The binder covers a patch on ribosomal protein eS24, a small-subunit protein from a Nitrososphaeria archaeon. The patch takes in the methionine-rich N-terminal tail, the short strand after it, and one face of a helix carrying both glutamates and hydrophobic side chains.

The target sequence: MMRMPVSNVAIVKQSDNRLIGRKEYVLRVDYDGGTPSRSELREIIASKLGVNVGRLMIVSVDPSFGSRFSRVIARVYDSEETLKRFEPKYLLIREGFIPKPEKKQA

The starting binder, a nanobody numbered sequentially along its chain: EVQLVESGGGLVQPGGSLRLSCVGSGRFINGSMVGWYRQAPGQEPEFLARIFPSGLTKYADSVKGRFTISRDLAKSTVYLQMDYLKPEDTAVYYCNAIDFFLNLEAWGQGTQVTVSS

A model of the two together, with the target as the first chain:
């Protein structure tokens, strides 16, 4: 049975950059099964933080050796526009905010 | 403290359709991740589909293309449309809602679906 793989989400640290309307979080995410997809993880963390997924960037997911949890760094912006302005392009592509460049065919 | 109620189950012939409903309090269910599961006698529970607050959906391979999960925000209801039903779809169907901000999880009581000629 494929249950919700995440059993708990806890905020470990947070910081607020009011100059650009951004909050950064360090979260602990506990699993009860397999690792969720990045899209599922984004939805779950957005739920925990009470924000729209369009305002949330998942910066890194670092699994713990021998343990069933990950350390996640996430950034929340006041708007999707602000997020797209400040986040590097590779993260925007990876997290689906902008499309991947098409491969050129020979 | 939060309750979900499933409805729409019943007896249907093979090839038929049913639509299940999951109703809860509006603030809770509209902001929750809502999933459908089923359990036949002597079997392990099986995940079927989930809808996220953003509208993202996920389906188990066993039902992809036949089942559709959807949400009506005005009615605070999540639906499971089941088409081309087969005898192996016979089970008790449950909905589940999870909200990590409120730290709440709820299950419905289940609704029986029987597919038999």

All structures here are computed, and whether a change helps, hurts or preserves binding is also decided by calculation, with nothing measured.

At the start, the binder's framework meets the target's Met1 and Met2. CDR2 lies along the helix at the target's Ser39, Glu40 and Glu43, while CDR3 reaches from its Met4 across to Lys48 and Gly50. Each design is compared with the working design, the best so far, and every change is in the binder.

With Ile98 to Arg and Asp99 to Ser in CDR3, the bond with the target is predicted to be stronger than at the start. Ile98 rested against the target's Met4, whereas Arg98 hydrogen-bonds to the backbone of its Ser7. Asp99 only grazed the target's Ser47, and Ser99 has no lasting contact. The binder also loses its Lys58 salt bridge and some Phe100 contacts, so the contacts alone don't explain the gain. Both changes enter the working design.

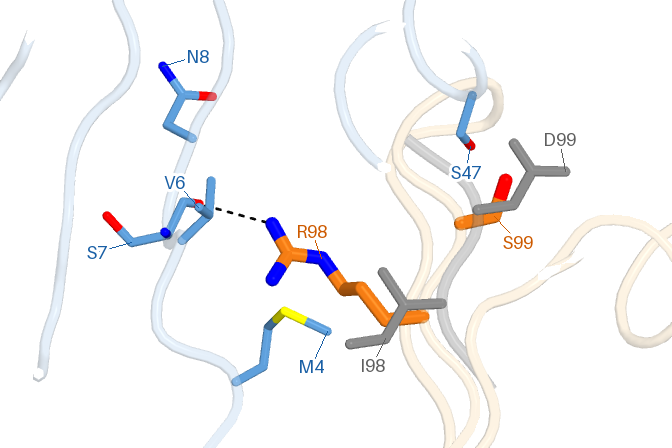
Ile98 to Arg and Asp99 to Ser near the target's Met4, Ser7 and Ser47, with old side chains gray, new ones orange and target residues blue. Here and below, any dashes link polar atoms that lie close in one sampled model; the text goes by what most predictions agree on, which may be fewer bonds.

For Ser54 to Gly in CDR2 with Phe101 to Leu in CDR3, the computed effect on binding is about neutral. The serine's hydrogen bond to the target's Glu43 is replaced by one from the glycine backbone, and the binder's Leu56 adds another. Leucine covers the target's Gly50 as phenylalanine did. The backbone seems able to stand in for the hydroxyl, but the working design stays as it is.

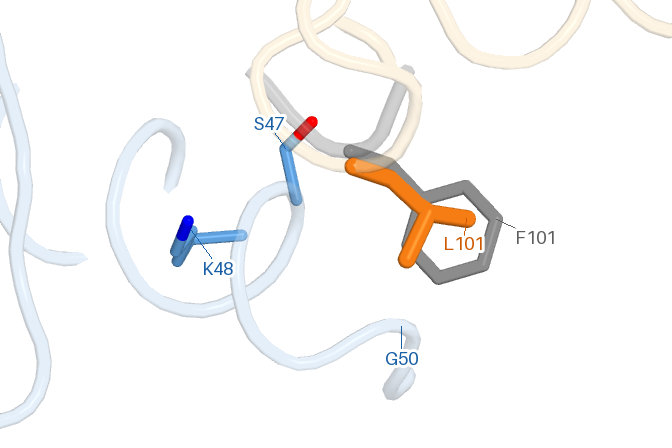
Phe101 to Leu beside the target's Ser47, Lys48 and Gly50.

Arg50 to Pro, Ser54 to Gly and Leu56 to Ile, all in CDR2, are expected to strengthen the complex. The binder shifts on the target. Arg50 lay against the target's Met4, while the compact, nonpolar proline meets its Met2 and Pro5. Gly54 again bonds to the target's Glu43 through its backbone. Leu56 touched only that glutamate, but Ile56 spans the target's Ser39, Glu40 and Glu43 and adds a backbone hydrogen bond. In CDR1, Gly31 gains a backbone bond to the target's Ser47. A closer fit to tail and helix is a plausible reason, and all three changes are kept.

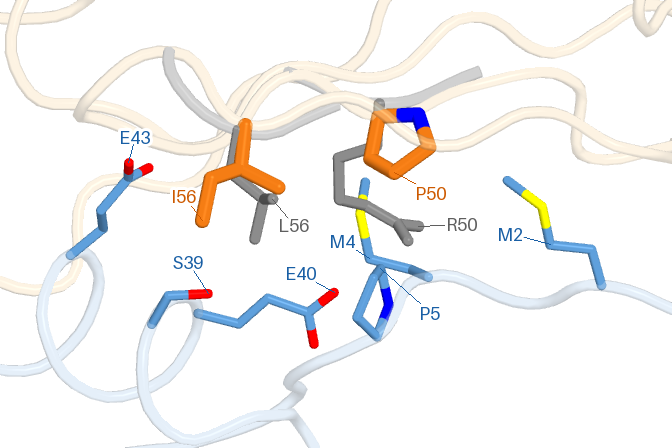
Leu56 to Ile and Arg50 to Pro, with the old binder laid onto the new pose, near the target's Met2, Met4, Pro5, Ser39, Glu40 and Glu43.

The model suggests that Phe52 to Ile with Pro53 to Tyr, in CDR2, leaves affinity far lower than before. The Phe52 ring linked the target's Pro5 in the tail with Glu40, Glu43 and Ile44 on the helix, and isoleucine reaches only Glu40 and Ile44. Tyr53 gains a hydrogen bond to the target's Ser47 but gives up the proline's contact with Ile44. The new polar bond apparently cannot pay for the lost packing.

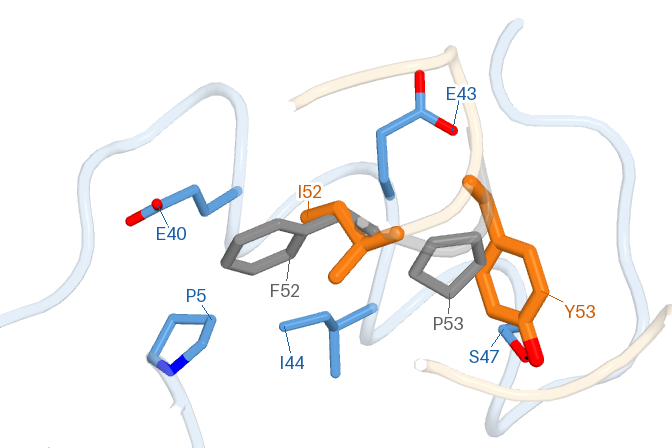
Phe52 to Ile and Pro53 to Tyr against the target's Pro5, Glu40, Glu43, Ile44 and Ser47.

In the variant with Ile56 to Asn and Phe100 to Val, the predicted bond is much weaker than in the working design. Asn56 stays on the helix, making hydrogen bonds to the target's Ser39 and Glu43. Phe100, in CDR3, sat among the target's Val6, Asn8, Val9, Ile44 and Lys48. Valine loses Val6, Asn8 and a backbone bond to Lys48. It probably underfills this largely hydrophobic hollow, though the asparagine may share the blame.

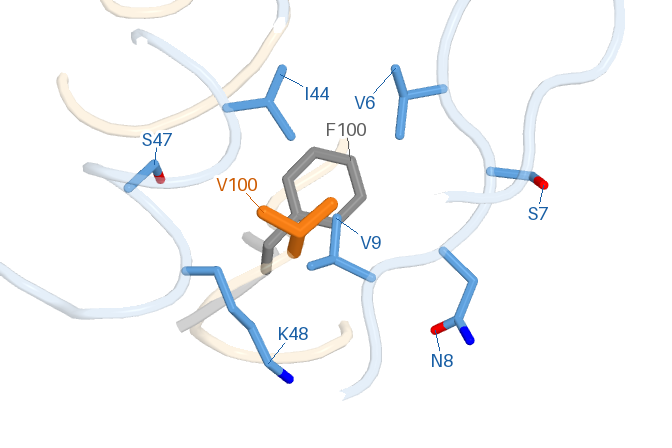
Phe100 to Val among the target's Val6, Asn8, Val9, Ile44 and Lys48.

Gly54 to Val, together with Arg98 to Ile, comes out as favorable for predicted binding. Valine keeps the backbone bond to the target's Glu43 and adds side-chain contact with it. Arg98 by now only brushed the target's Val6 and Ser7, and the restored isoleucine returns to its Met4. The binder's Tyr37 and Asn96 also engage the tail, Tyr37 through a hydrogen bond to the Met4 backbone. Nonpolar cover for the methionine likely suits the shifted pose, though the credit can't be divided. This becomes the working design.

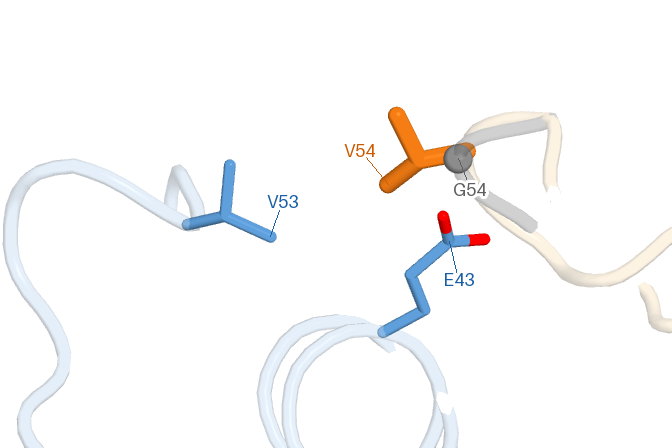
Gly54 to Val beside the target's Glu43 and Val53.

Phe52 to His with Val54 to His is expected to weaken the complex greatly. No reliable pose emerges, so there are no new contacts to read. Both original residues lay against the target's Glu43, and Phe52 also reached its Pro5 and Ile44. Polar imidazole rings may be poor substitutes for that hydrocarbon surface.

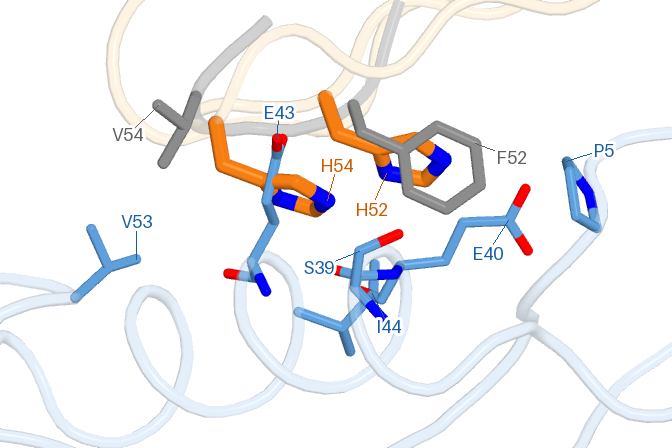
Phe52 to His and Val54 to His, laid onto the earlier pose, near the target's Pro5, Glu40, Glu43 and Ile44.

According to the model, Gly31 to Asn, Pro50 to Arg and Val54 to Ser leave affinity much lower. Asn31 lacks the glycine's backbone bond to the target's Ser47. Arg50 trades the proline's contacts with the target's Met1 and Pro5 for Met4, and Ser54 hydrogen-bonds to its Glu43 where valine packed. The binder's Met33 also slips off the target's Pro5 and Val6. Two of these changes restore starting residues, and they may undo the closer fit.

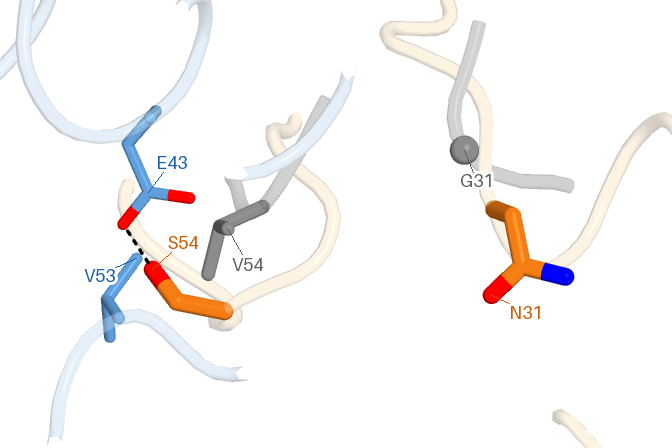
Val54 to Ser and Gly31 to Asn, shown with the target's Glu43 and Val53.

In the variant carrying Val54 to Arg and Phe100 to Tyr, the modelled bond is far weaker. Locally, little looks amiss. Arg54 keeps the contacts with the target's Glu43 and reaches its Val53, while Tyr100 loses the target's Asn8 but hydrogen-bonds to the Val6 backbone. Farther off, the binder's Tyr37 lets go of the target's Arg3 and Met4. The larger side chains may nudge the binder enough to loosen its hold on the tail.

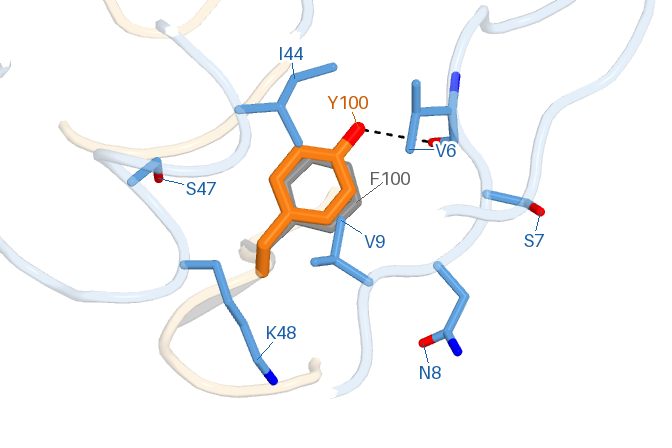
Phe100 to Tyr among the target's Val6, Asn8, Val9, Ile44 and Lys48.

The computed effect of Gly35 to Gln, Pro50 to Ala and Phe52 to Ser is strongly unfavorable, and the binder cannot be placed with confidence. Gly35, in CDR1, sat at the edge of the target's Met4, where a side chain could crowd the tail. Shrinking positions 50 and 52 also removes surface that met the target's Pro5. Either could be responsible.

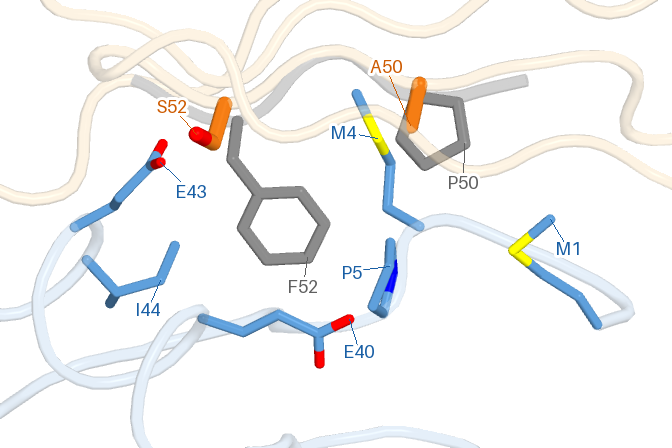
Phe52 to Ser and Pro50 to Ala, laid onto the earlier pose, near the target's Met1, Pro5, Glu40, Glu43 and Ile44.

Gly35 to Arg, Ile98 to Val and Phe101 to Leu should, by prediction, weaken the complex severely. The pose is again uncertain. Leu101 appeared in an earlier neutral design, so suspicion falls more on the changes around the target's Met4, where a long, charged side chain replaces glycine and the contacting isoleucine is shortened.

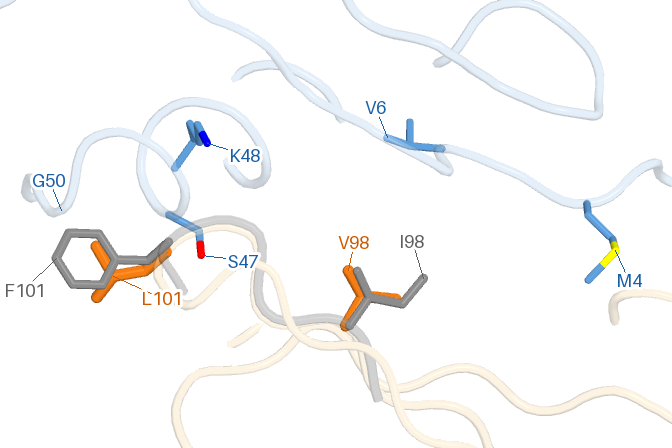
Phe101 to Leu and Ile98 to Val near the target's Met4, Val6, Lys48 and Gly50.

The model puts affinity far lower for Ile56 to Arg with Ile98 to Tyr. Arg56 hydrogen-bonds to the target's Ser39 but no longer lies against Glu43, and it forms no salt bridge despite the neighboring glutamates. Tyr98 leaves the target's Met4 and only skims Ser7, while the binder's Phe100 loses its backbone bond to the target's Lys48. Shape seems to matter more here than matching charges.

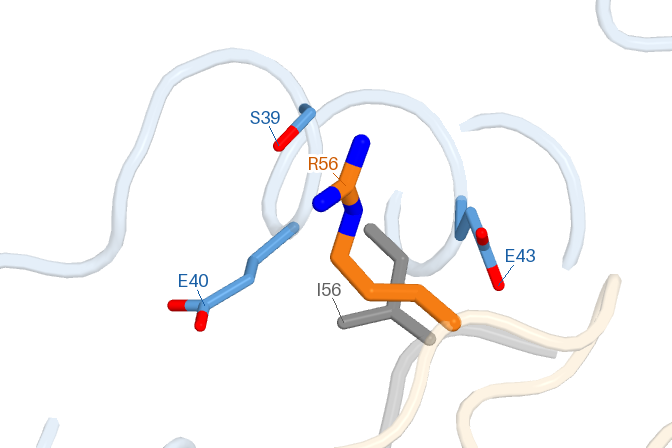
Ile56 to Arg beside the target's Ser39, Glu40 and Glu43.

With Lys58 to Ser in CDR2 and Ile98 to Leu, the predicted bond is much weaker. Serine is too short to replace the lysine's salt bridge to the target's Glu40 and makes no stable contact. Leu98 settles against the target's Ser7 instead of Met4, so even an isomer of isoleucine sits differently. The binder's Phe52 and Pro53 lose contacts too. Since an earlier design improved while losing this salt bridge, that loss may not be the whole explanation.

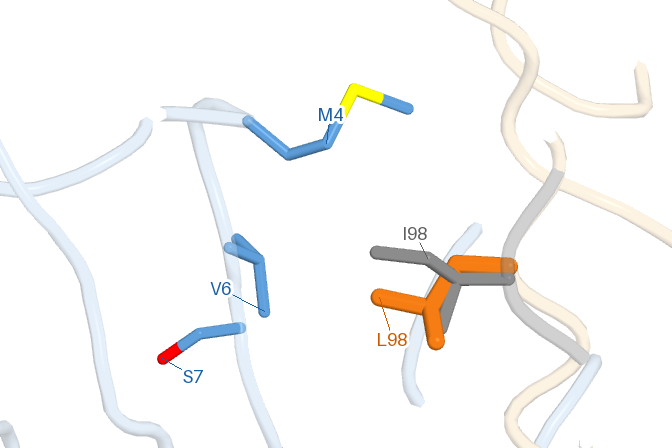
Ile98 to Leu near the target's Met4, Val6 and Ser7.

Gly35 to Glu, with Gly55 to Ala and Tyr59 to Thr in CDR2, is computed to be very unfavorable for binding and yields no trustworthy pose. Tyr59 hardly reached the target's Met1, but Gly55 made a backbone bond to its Glu43. Alanine might strain that turn, and glutamate would bring a charge close to the target's nonpolar Met4.

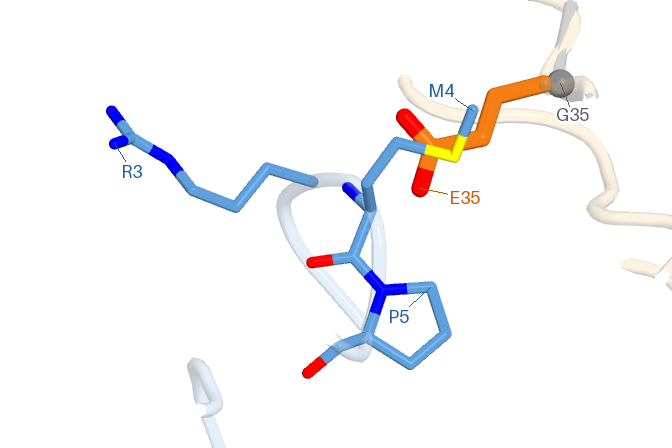
Gly35 to Glu, laid onto the earlier pose, beside the target's Arg3, Met4 and Pro5.

Phe100 to Arg with Phe101 to Gln is expected to weaken the complex sharply, and no convincing arrangement is found. The first ring filled the hollow by the target's Val6, Val9 and Ile44, and the second covered its Gly50. Making both positions polar probably removes CDR3's hydrophobic anchor, and it may also bring a positive charge up against the target's Lys48.

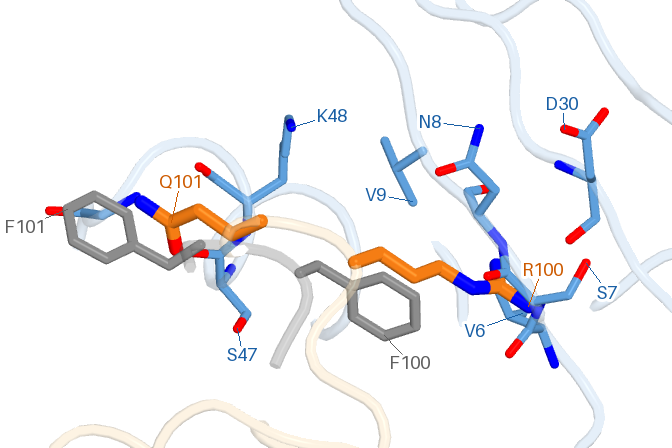
Phe100 to Arg and Phe101 to Gln, laid onto the earlier pose, near the target's Val6, Val9, Lys48 and Gly50.

The model suggests that Phe52 to Leu, Val54 to Ser and Ile56 to Leu leave affinity far below that of the working design. Leu52 keeps the target's Glu43 and Ile44 but misses Pro5 and Glu40. Ser54 bonds to that same Glu43 through its side chain in place of the backbone, and Leu56 loses the glutamate altogether. The binder's Tyr37 also releases the tail, which suggests that the fit of CDR2 affects distant contacts.

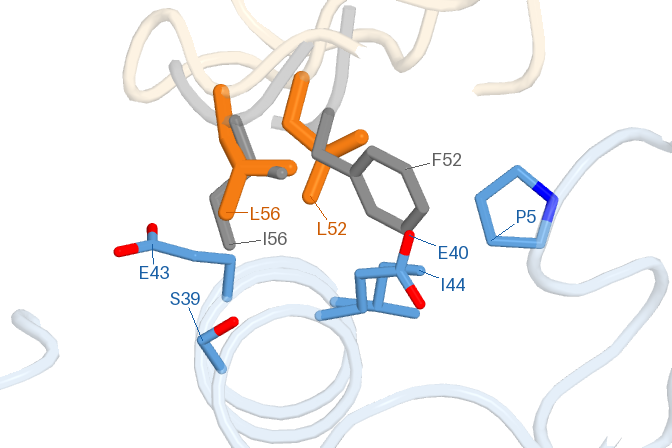
Phe52 to Leu and Ile56 to Leu against the target's Pro5, Ser39, Glu40, Glu43 and Ile44.

In the variant with just Val54 to Ser and Ile56 to Leu, the bond is still predicted to be far weaker, so the drop doesn't require losing Phe52. Both positions lose their backbone bonds to the target's Glu43, although the serine hydroxyl makes one of its own. Leu56 touches only that glutamate, and the binder's Gly31 and Pro50 lose contacts. New bonds from Lys58 to the target's Ser37 and Ser39 don't compensate. The beta-branched pair may hold the loop in a better shape for this helix.

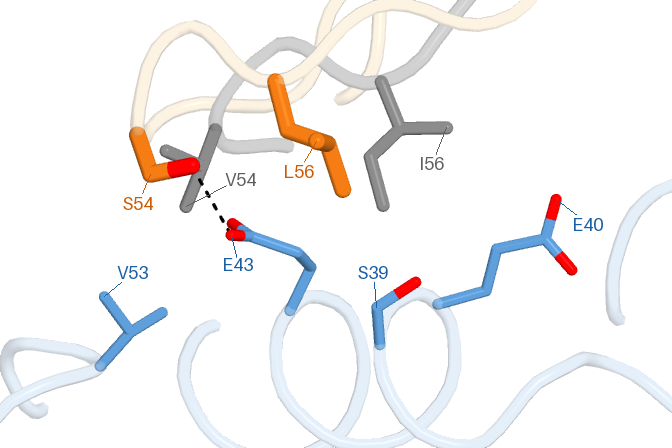
Ile56 to Leu and Val54 to Ser near the target's Ser39, Glu40, Glu43 and Val53.

For Gly35 to Leu, Phe52 to Tyr and Phe101 to Ile, the predicted effect is heavily unfavorable, with no dependable pose. Tyrosine adds a hydroxyl to the ring between the target's tail and helix, and isoleucine replaces the ring over its Gly50. Polar, charged and now nonpolar replacements for Gly35 have all accompanied a lost pose. That hints at too little room near the target's Met4, although none was tried alone.

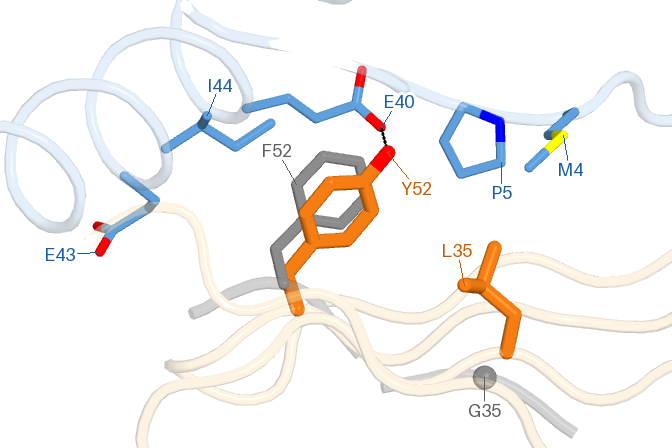
Phe52 to Tyr and Gly35 to Leu near the target's Met4, Pro5, Glu40, Glu43 and Ile44.

Val34 to Ile in CDR1, with Ile98 to Ala, is expected to weaken the complex greatly, and the binder's placement is unresolved. Val34 had only marginal contact with the target's Met4, whereas Ile98 sat against it. Alanine likely leaves the methionine less covered, though a larger residue at 34 could also disturb the nanobody itself.

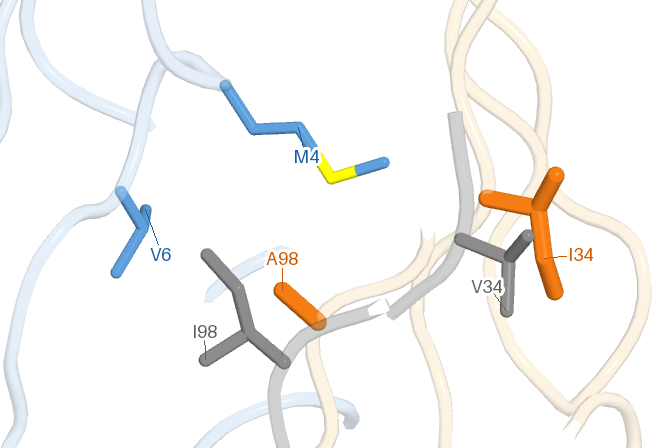
Ile98 to Ala and Val34 to Ile beside the target's Met4 and Val6.

The best design overall is the one reached with Gly54 to Val and Arg98 to Ile. It differs from the start by Arg50 to Pro, Ser54 to Val, Leu56 to Ile and Asp99 to Ser. Its predicted binding is far better, and its interface is modelled with confidence.

Its sequence: EVQLVESGGGLVQPGGSLRLSCVGSGRFINGSMVGWYRQAPGQEPEFLAPIFPVGITKYADSVKGRFTISRDLAKSTVYLQMDYLKPEDTAVYYCNAISFFLNLEAWGQGTQVTVSS

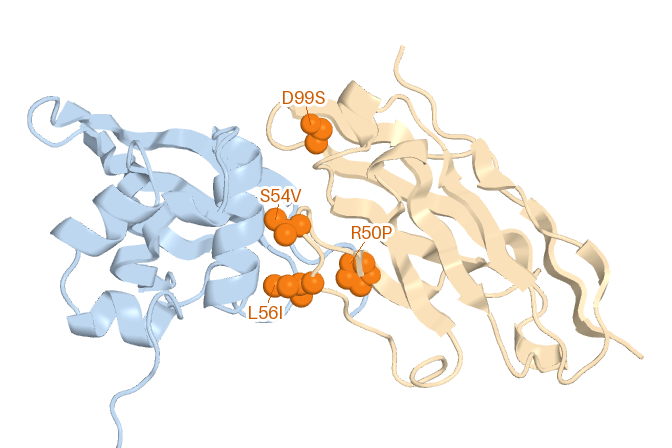
The whole final complex, with the target pale blue, the binder pale orange and the side chains that differ from the start as orange spheres.

Changes always came in groups, so preferences at single positions are inferences. At the target's tail, from Met1 to Val6, the predictions favor a largely nonpolar cradle from the binder: Met33, Phe47, a compact Pro50 and Ile98, with Tyr37 bonding to the target's backbone and Gly35 leaving room.

Along the helix, they favor the binder's Phe52 linking the target's Pro5 to Ile44, with Pro53 alongside. Val54, Gly55 and Ile56 offer backbone hydrogen bonds to the target's Glu43, and Lys58 pairs with its Glu40. The hollow between strand and helix prefers phenylalanine at binder position 100, while position 101 seems to accept phenylalanine or leucine over the target's Gly50.

The predictions argue against adding a side chain at binder position 35, replacing the rings at 52 or 100, and trading close packing at 54 and 56 for polar side chains or arginine, however inviting the target's glutamates look.